The target is an HNH nuclease domain-containing protein from a Puniceicoccaceae bacterium.

Target sequence: MSELKRFPIKYIRDYIKKDYKLRDKCYICGSEKNLELHHLFSISQLFNEWCIKNKVIEIDTVEKITSLREKFAIDCKHSLDHHNLFTLCKAHHQRLHTIYGQRYSNHLAPKIKNWLDIQKEKHGK

Starting minibinder: GDEDEEADDEFNYNMQQSPKKLKKKFEKLMKGASPEQRKKLKKIFEERLEKLMRRFLRKLQQFFQQ

Backbone model:
């Protein structure tokens, strides 16, 4: 039985993020510099909600978290999908979090998506 | 970054400690119990676990509010 050496959520993030790719320019302004990836839906919030719903109460081994993360990824695939990832330059990523908060609730995701599209339209005409 | 990963990591870990302790308590009680007593204990465990999960849902909503 292999004990966990890190917080369980770190194993989740490693698994979910393995295929995420940064695009070559900012979604809003087209800048190619200082690019960061923004997750419209927080992986941490999704996983905590999923654990509560599924009454997951013991994640103490590598074997357990390995099995759980596969189920989590399937159950939440719509929210984790690549269409909910946005590449933003540092300036616009910081502005997003200034407006909506560093730890905004995932129920705000549609509103934030709309804000992203409005900002993109302003820069692209 | 996007999230404060250290705070999120700790929140998830802490959320699991109370249910883990509750599970261990009931496993000890069930060891010495008859089949009928185990059925009653399982029902009590599920009721307490449900209350605990609802409390954690409220804490999660507060943690992820702006």
């Amino acid at each position: 039985m292999s004990e966990l050496k890190r917080f369980p959520i770190k194993y989740i993030r490693d698994y979910i993020k393995k295929d995420y790719k940064l695009r070559d320019k900012c979604y809003i302004c087209g800048s190619e510099k200082n690019l960061e990836l923004h997750h419209l839906f927080s992986i941490s919030q999704l996983f905590n909600e999923w654990c509560i719903k599924n009454k997951v109460i013991e994640i103490d081994t590598v074997e357990k978290i390995t099995s759980l993360r596969e189920k989590f990824a399937i159950d939440c695939k719509h929210s984790l999908d690549h269409h909910n990832l946005f590449t933003l330059c540092k300036a616009h990523h910081q502005r997003l979090h200034t407006i909506y908060g560093q730890r905004y609730s995932n129920h705000l995701a549609p509103k934030i998506k709309n804000w992203l599209d409005i900002q993109k339209e302003k820069h692209g005409k | 970054g996007d999230e404060d990963e250290e705070a999120d990591d700790e929140f998830n870990y802490n959320m699991q400690q109370s249910p883990k302790k509750l599970k261990k308590k009931f496993e000890k009680l069930m060891k010495g119990a008859s089949p009928e007593q185990r059925k009653k204990l399982k029902k009590i465990f599920e009721e307490r676990l449900e209350k605990l999960m609802r409390r954690f849902l409220r804490k999660l909503q507060q943690f992820f509010q702006q």

All structures and binding outcomes here were predicted by computation, and none was measured.

The first step mutated binder phenylalanine 64 to tyrosine. This loop residue lay against target Ser44, Gln45 and Arg103, with a hydrogen bond between its backbone and that of Ser105. The variant was predicted to be affinity-enhancing and became the current lead. Tyr64 kept these contacts except Ser44. Its hydroxyl may suit the polar surroundings, though no new hydrogen bond appeared.

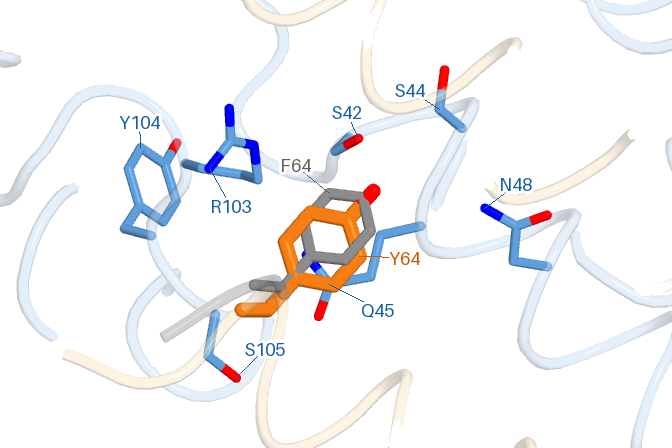
Phenylalanine 64 to tyrosine near target Gln45, Arg103 and Ser105, with the old side chain gray, the new one orange and target residues blue. Only one of the repeated predictions is pictured each time, with dashes for its possible hydrogen bonds; the discussion ignores those that don't recur across predictions.

The second step changed phenylalanine 63 to glutamine, in the binder's second helix, where the ring rested on target Arg103. The modelled interface was plausibly more stable, and the mutation was kept. Gln63 hydrogen-bonded to Arg103, while binder Tyr64 gained contact with target Tyr104. An amide that accepts a hydrogen bond probably suited this arginine better than a ring did.

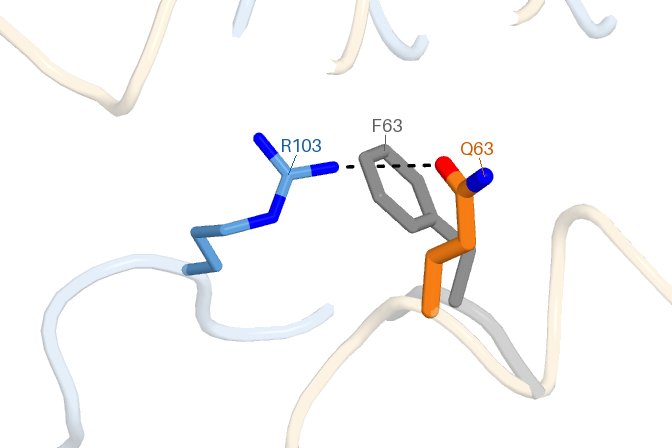
Phenylalanine 63 to glutamine, with target Arg103.

The third step combined tyrosine 64 to tryptophan with glutamine 65 to alanine. Tyr64 touched target Gln45, Arg103, Tyr104 and Ser105; Gln65 met target Gly101 and hydrogen-bonded to the backbone of Gln102, Arg103 and Ser105. Predicted affinity fell sharply, and the pair was dropped. The binder could no longer be placed reliably, and either mutation might have been responsible.

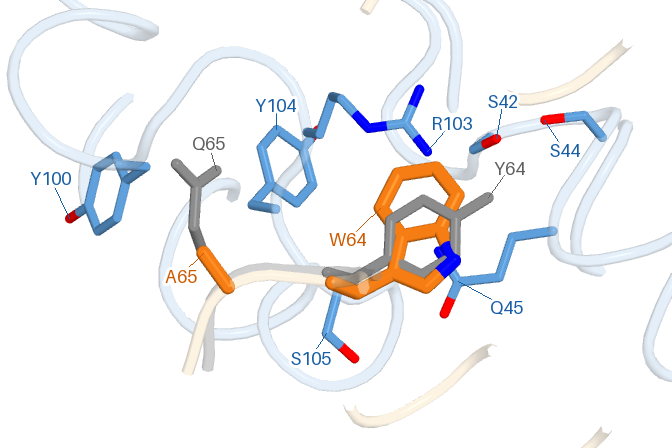
Tyrosine 64 to tryptophan and glutamine 65 to alanine, with target Gln45, Arg103, Tyr104 and Ser105.

The fourth step made tyrosine 64 to tryptophan alone, at the same site. Against the current lead, this variant was expected to bind far more weakly and was rejected. Its placement was again uncertain, so tryptophan sufficed for the loss, leaving the alanine's effect unknown. The double ring may be too bulky for a site that accepted phenylalanine and tyrosine.

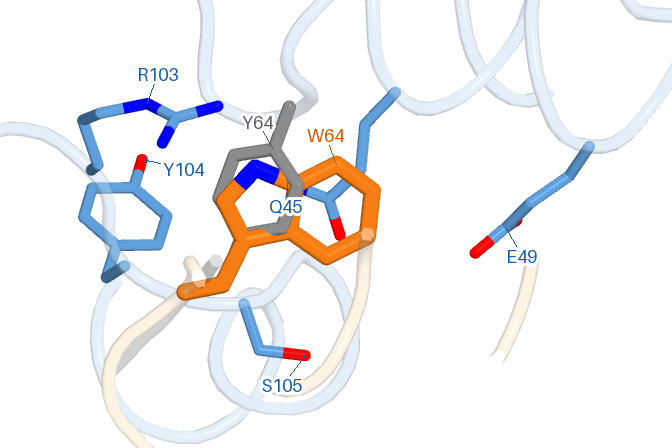
Tyrosine 64 to tryptophan, with target Gln45, Arg103, Tyr104 and Ser105.

The fifth step changed glutamate 3 to glutamine, in a binder loop that only grazed target Gln102 and Arg103. The variant was predicted to be affinity-preserving and was not adopted. Gln3 found no consistent partner, suggesting that the charge here contributed little.

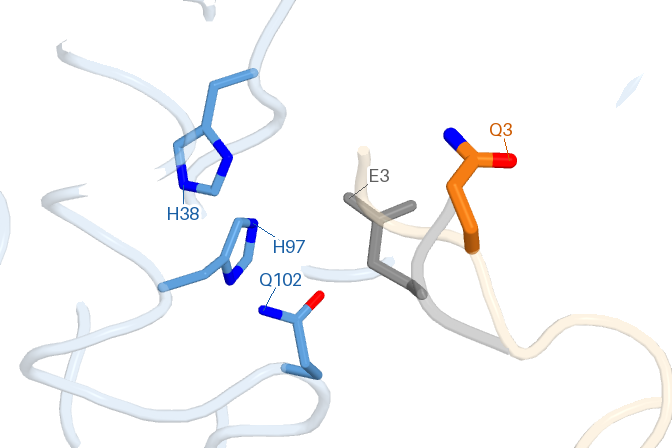
Glutamate 3 to glutamine, with target His38, His97 and Gln102.

The sixth step paired asparagine 12 to leucine, in the first helix, with glutamine 63 to lysine. The old amides hydrogen-bonded to target Asn48 and Arg103, respectively. The modelled interface was much less stable, and both mutations were discarded. Leu12 reached target Pro8, Phe47, Cys51 and Ile59 but gave up the hydrogen bond, while Lys63 put a positive charge beside Arg103. Lost bonds and repulsion could both have mattered.

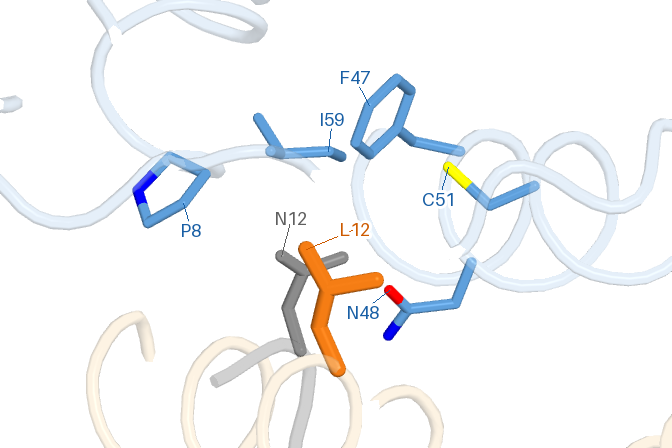
Asparagine 12 to leucine, with target Pro8, Phe47, Asn48, Cys51 and Ile59.

The seventh step mutated aspartate 2 to histidine. This loop residue had only marginal contact with target Leu37, His39 and His93. Computed affinity hardly moved, and the current lead stood. His2 settled against target Ser42, but a contact at this probably flexible end seemed to be worth little.

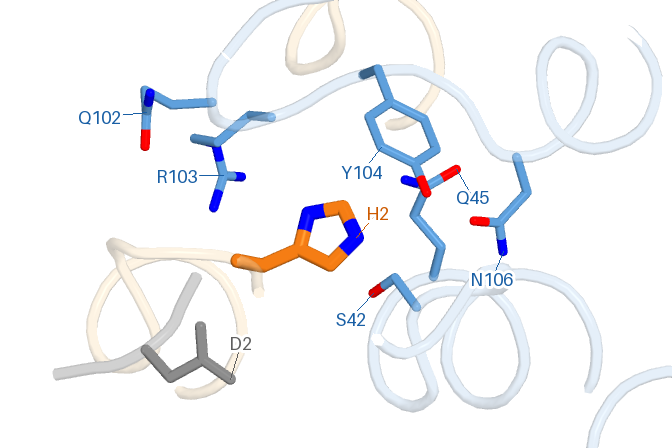
Aspartate 2 to histidine, with the old binder laid onto the new pose near target Ser42, Gln102 and Arg103.

The eighth step changed proline 19 to leucine, where the first helix met target Ile57. The variant was expected to bind tighter than the current lead and replaced it. Leu19 still touched Ile57, and binder Leu49 gained contact with target Lys55, although binder Asp9 lost its salt bridge to target Lys10. Removing proline may have steadied the helix, and leucine is a natural hydrophobic partner for isoleucine.

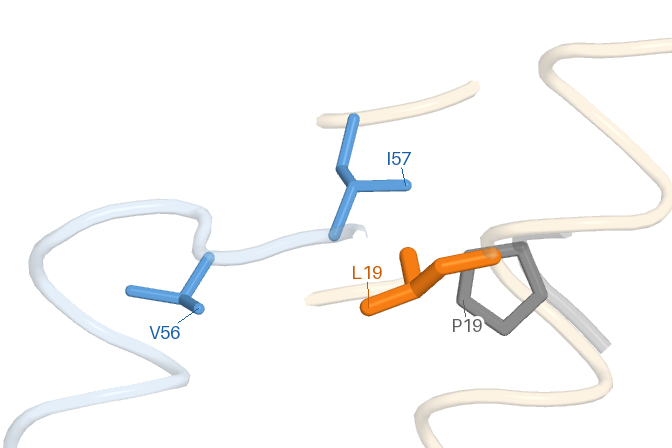
Proline 19 to leucine, with target Val56 and Ile57.

The ninth step mutated aspartate 9 to glutamine, at a first-helix position salt-bridged to target Arg13. The variant was predicted to preserve affinity and was set aside. Gln9 lay against target Phe7 and Ile9 instead, so new packing may have offset the lost charge pair.

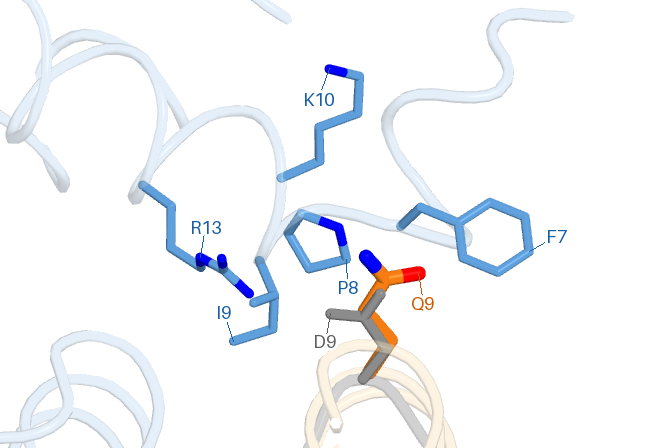
Aspartate 9 to glutamine, with target Phe7, Ile9, Lys10 and Arg13.

The tenth step combined tyrosine 13 to isoleucine with leucine 19 to histidine. Tyr13 brushed target Lys5, and Leu19 rested on target Ile57. The modelled interface was plausibly as stable as before, and neither mutation was kept. Ile13 met target Phe7 and Pro8; His19 touched target Lys55 and Ile57 and hydrogen-bonded to the Val56 backbone. The added contacts brought no net gain, though opposing effects could have cancelled.

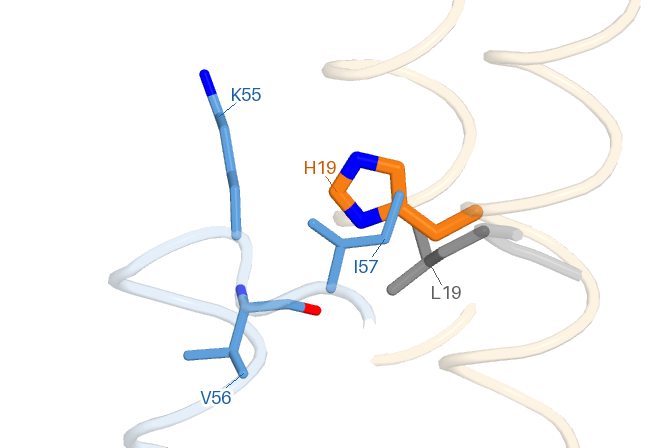
Leucine 19 to histidine, with target Lys55, Val56 and Ile57.

The eleventh step changed methionine 53 to serine, where the second helix leaned on target Ile52 and Lys55. Predicted affinity stayed about level, and methionine was retained. The short serine scarcely reached either partner, suggesting that this packing was dispensable, perhaps because other binder residues covered the same patch.

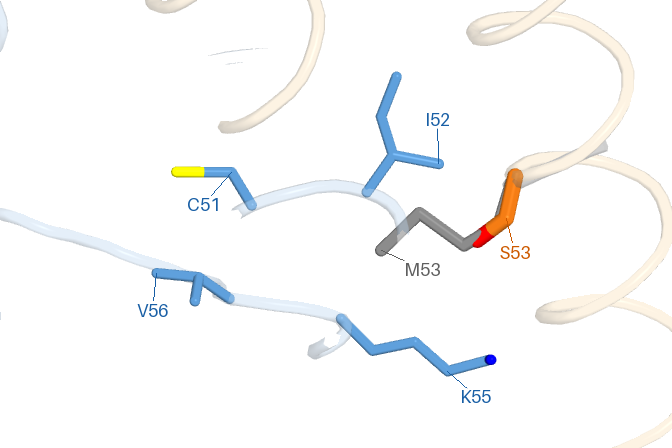
Methionine 53 to serine, with target Ile52 and Lys55.

The twelfth step mutated phenylalanine 11 to glutamine. This first-helix ring lay against target Asn48 and Ile52. Compared with the current lead, the variant was expected to bind far more weakly and was rejected. Gln11 only skimmed target Asn48 and Arg103. The polar side chain probably could not replace the ring's broad hydrophobic face.

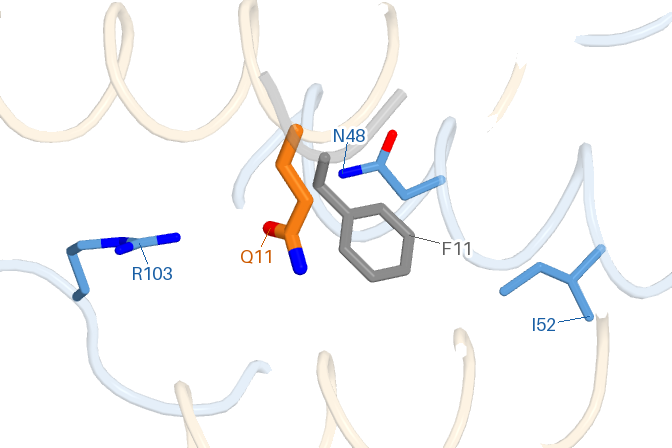
Phenylalanine 11 to glutamine, with target Asn48, Ile52 and Arg103.

The thirteenth step changed asparagine 12 to aspartate, where the amide touched target Ile9 and hydrogen-bonded to Asn48. The mutation was predicted to be strongly affinity-lowering and was dropped. Asp12 made only faint contact with target Pro8, Ile9, Phe47 and Asn48. Like leucine earlier, it lost the hydrogen bond, and its charge was probably costly in this largely nonpolar spot.

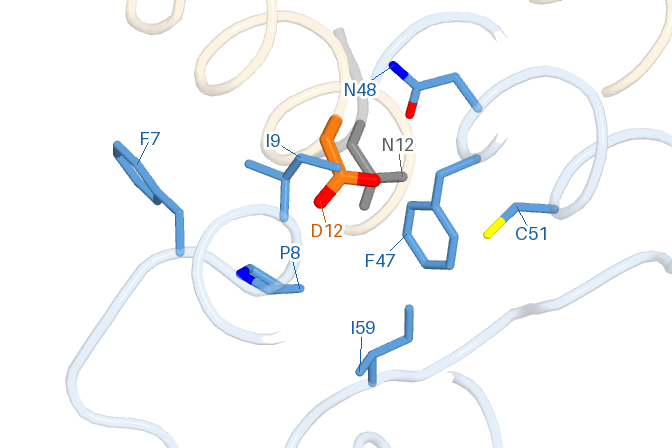
Asparagine 12 to aspartate, with target Pro8, Ile9, Phe47 and Asn48.

The fourteenth step paired aspartate 4 to asparagine with glutamate 50 to aspartate. Asp4, in a loop, touched target Arg103 and made a backbone hydrogen bond to it; Glu50, in the second helix, formed a salt bridge with target Lys55. The modelled interface was plausibly more stable, and both mutations entered the current lead. The contacts were unchanged and did not explain the gain, nor could either mutation be credited alone.

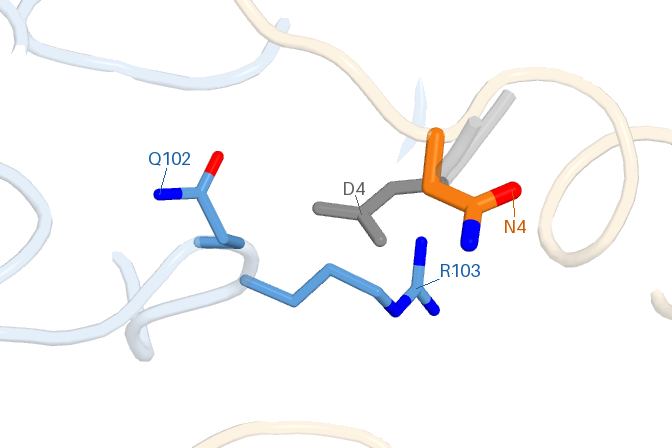
Aspartate 4 to asparagine, with target Gln102 and Arg103.

The fifteenth step mutated phenylalanine 56 to leucine, where the second helix covered target Ile52. Computed affinity moved downward, and phenylalanine stayed. Leu56 still touched Ile52, but binder Gln63 lost its hydrogen bond to target Arg103 and binder Asp9 its salt bridge to target Arg13. The smaller side chain may have let the helices shift.

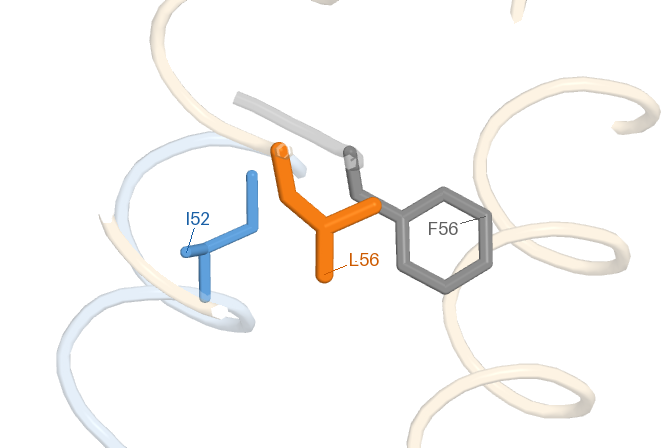
Phenylalanine 56 to leucine, with target Ile52.

The sixteenth step changed phenylalanine 11 to isoleucine, again at the ring lying on target Asn48 and Ile52. The variant was expected to bind far more weakly than the current lead and was discarded. Ile11 held no lasting target contact, and binder Phe56 also came away from Ile52. Together with the glutamine result, this suggested that the ring's size and shape mattered beyond hydrophobicity alone.

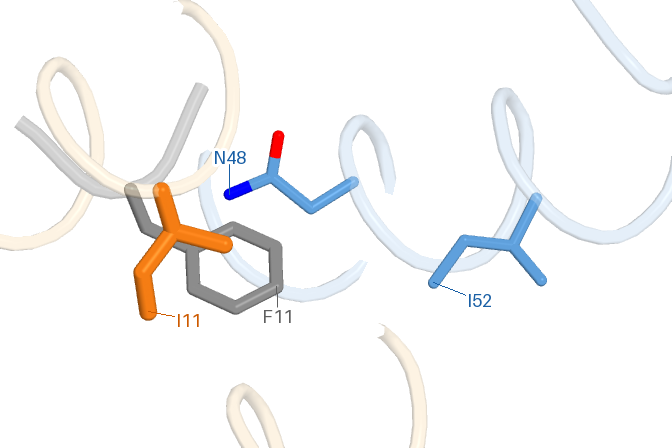
Phenylalanine 11 to isoleucine, with target Asn48 and Ile52.

The best design came from the fourteenth step and carried Asn4, Leu19, Asp50, Gln63 and Tyr64. It was predicted to bind far better than the starting binder, with a confidently modelled interface.

Final sequence: GDENEEADDEFNYNMQQSLKKLKKKFEKLMKGASPEQRKKLKKIFEERLDKLMRRFLRKLQQQYQQ

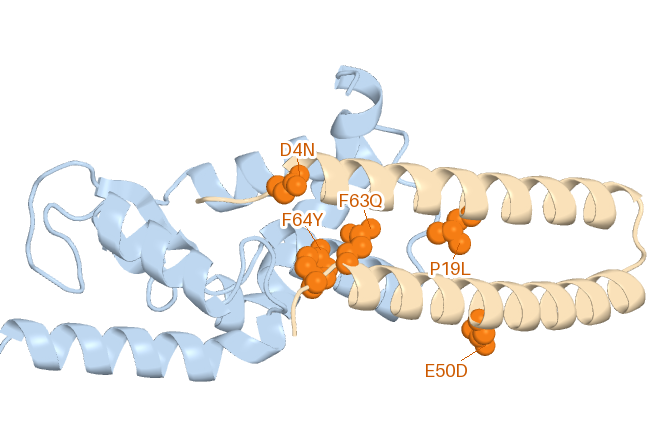
The final complex, with the target pale blue, the binder pale orange and the mutated side chains as orange spheres.

The predictions favored a binder that covered target Asn48 and Ile52 with phenylalanine 11, added phenylalanine 56 against Ile52, and offered Asn48 a neutral amide from position 12. At the target loop around Arg103, they favored a hydrogen-bonding glutamine at binder position 63 and tyrosine at 64, with Gln65 bonding to the target backbone. Leucine at binder position 19 suited target Ile57 better than proline, and Asn4 and Asp50 were favored as a pair. Binder positions 2, 3, 9 and 53 tolerated the substitutions tried. The changes to avoid were tryptophan at 64, smaller nonaromatic side chains at 11 or 56, aspartate at 12, and leucine at 12 combined with lysine at 63.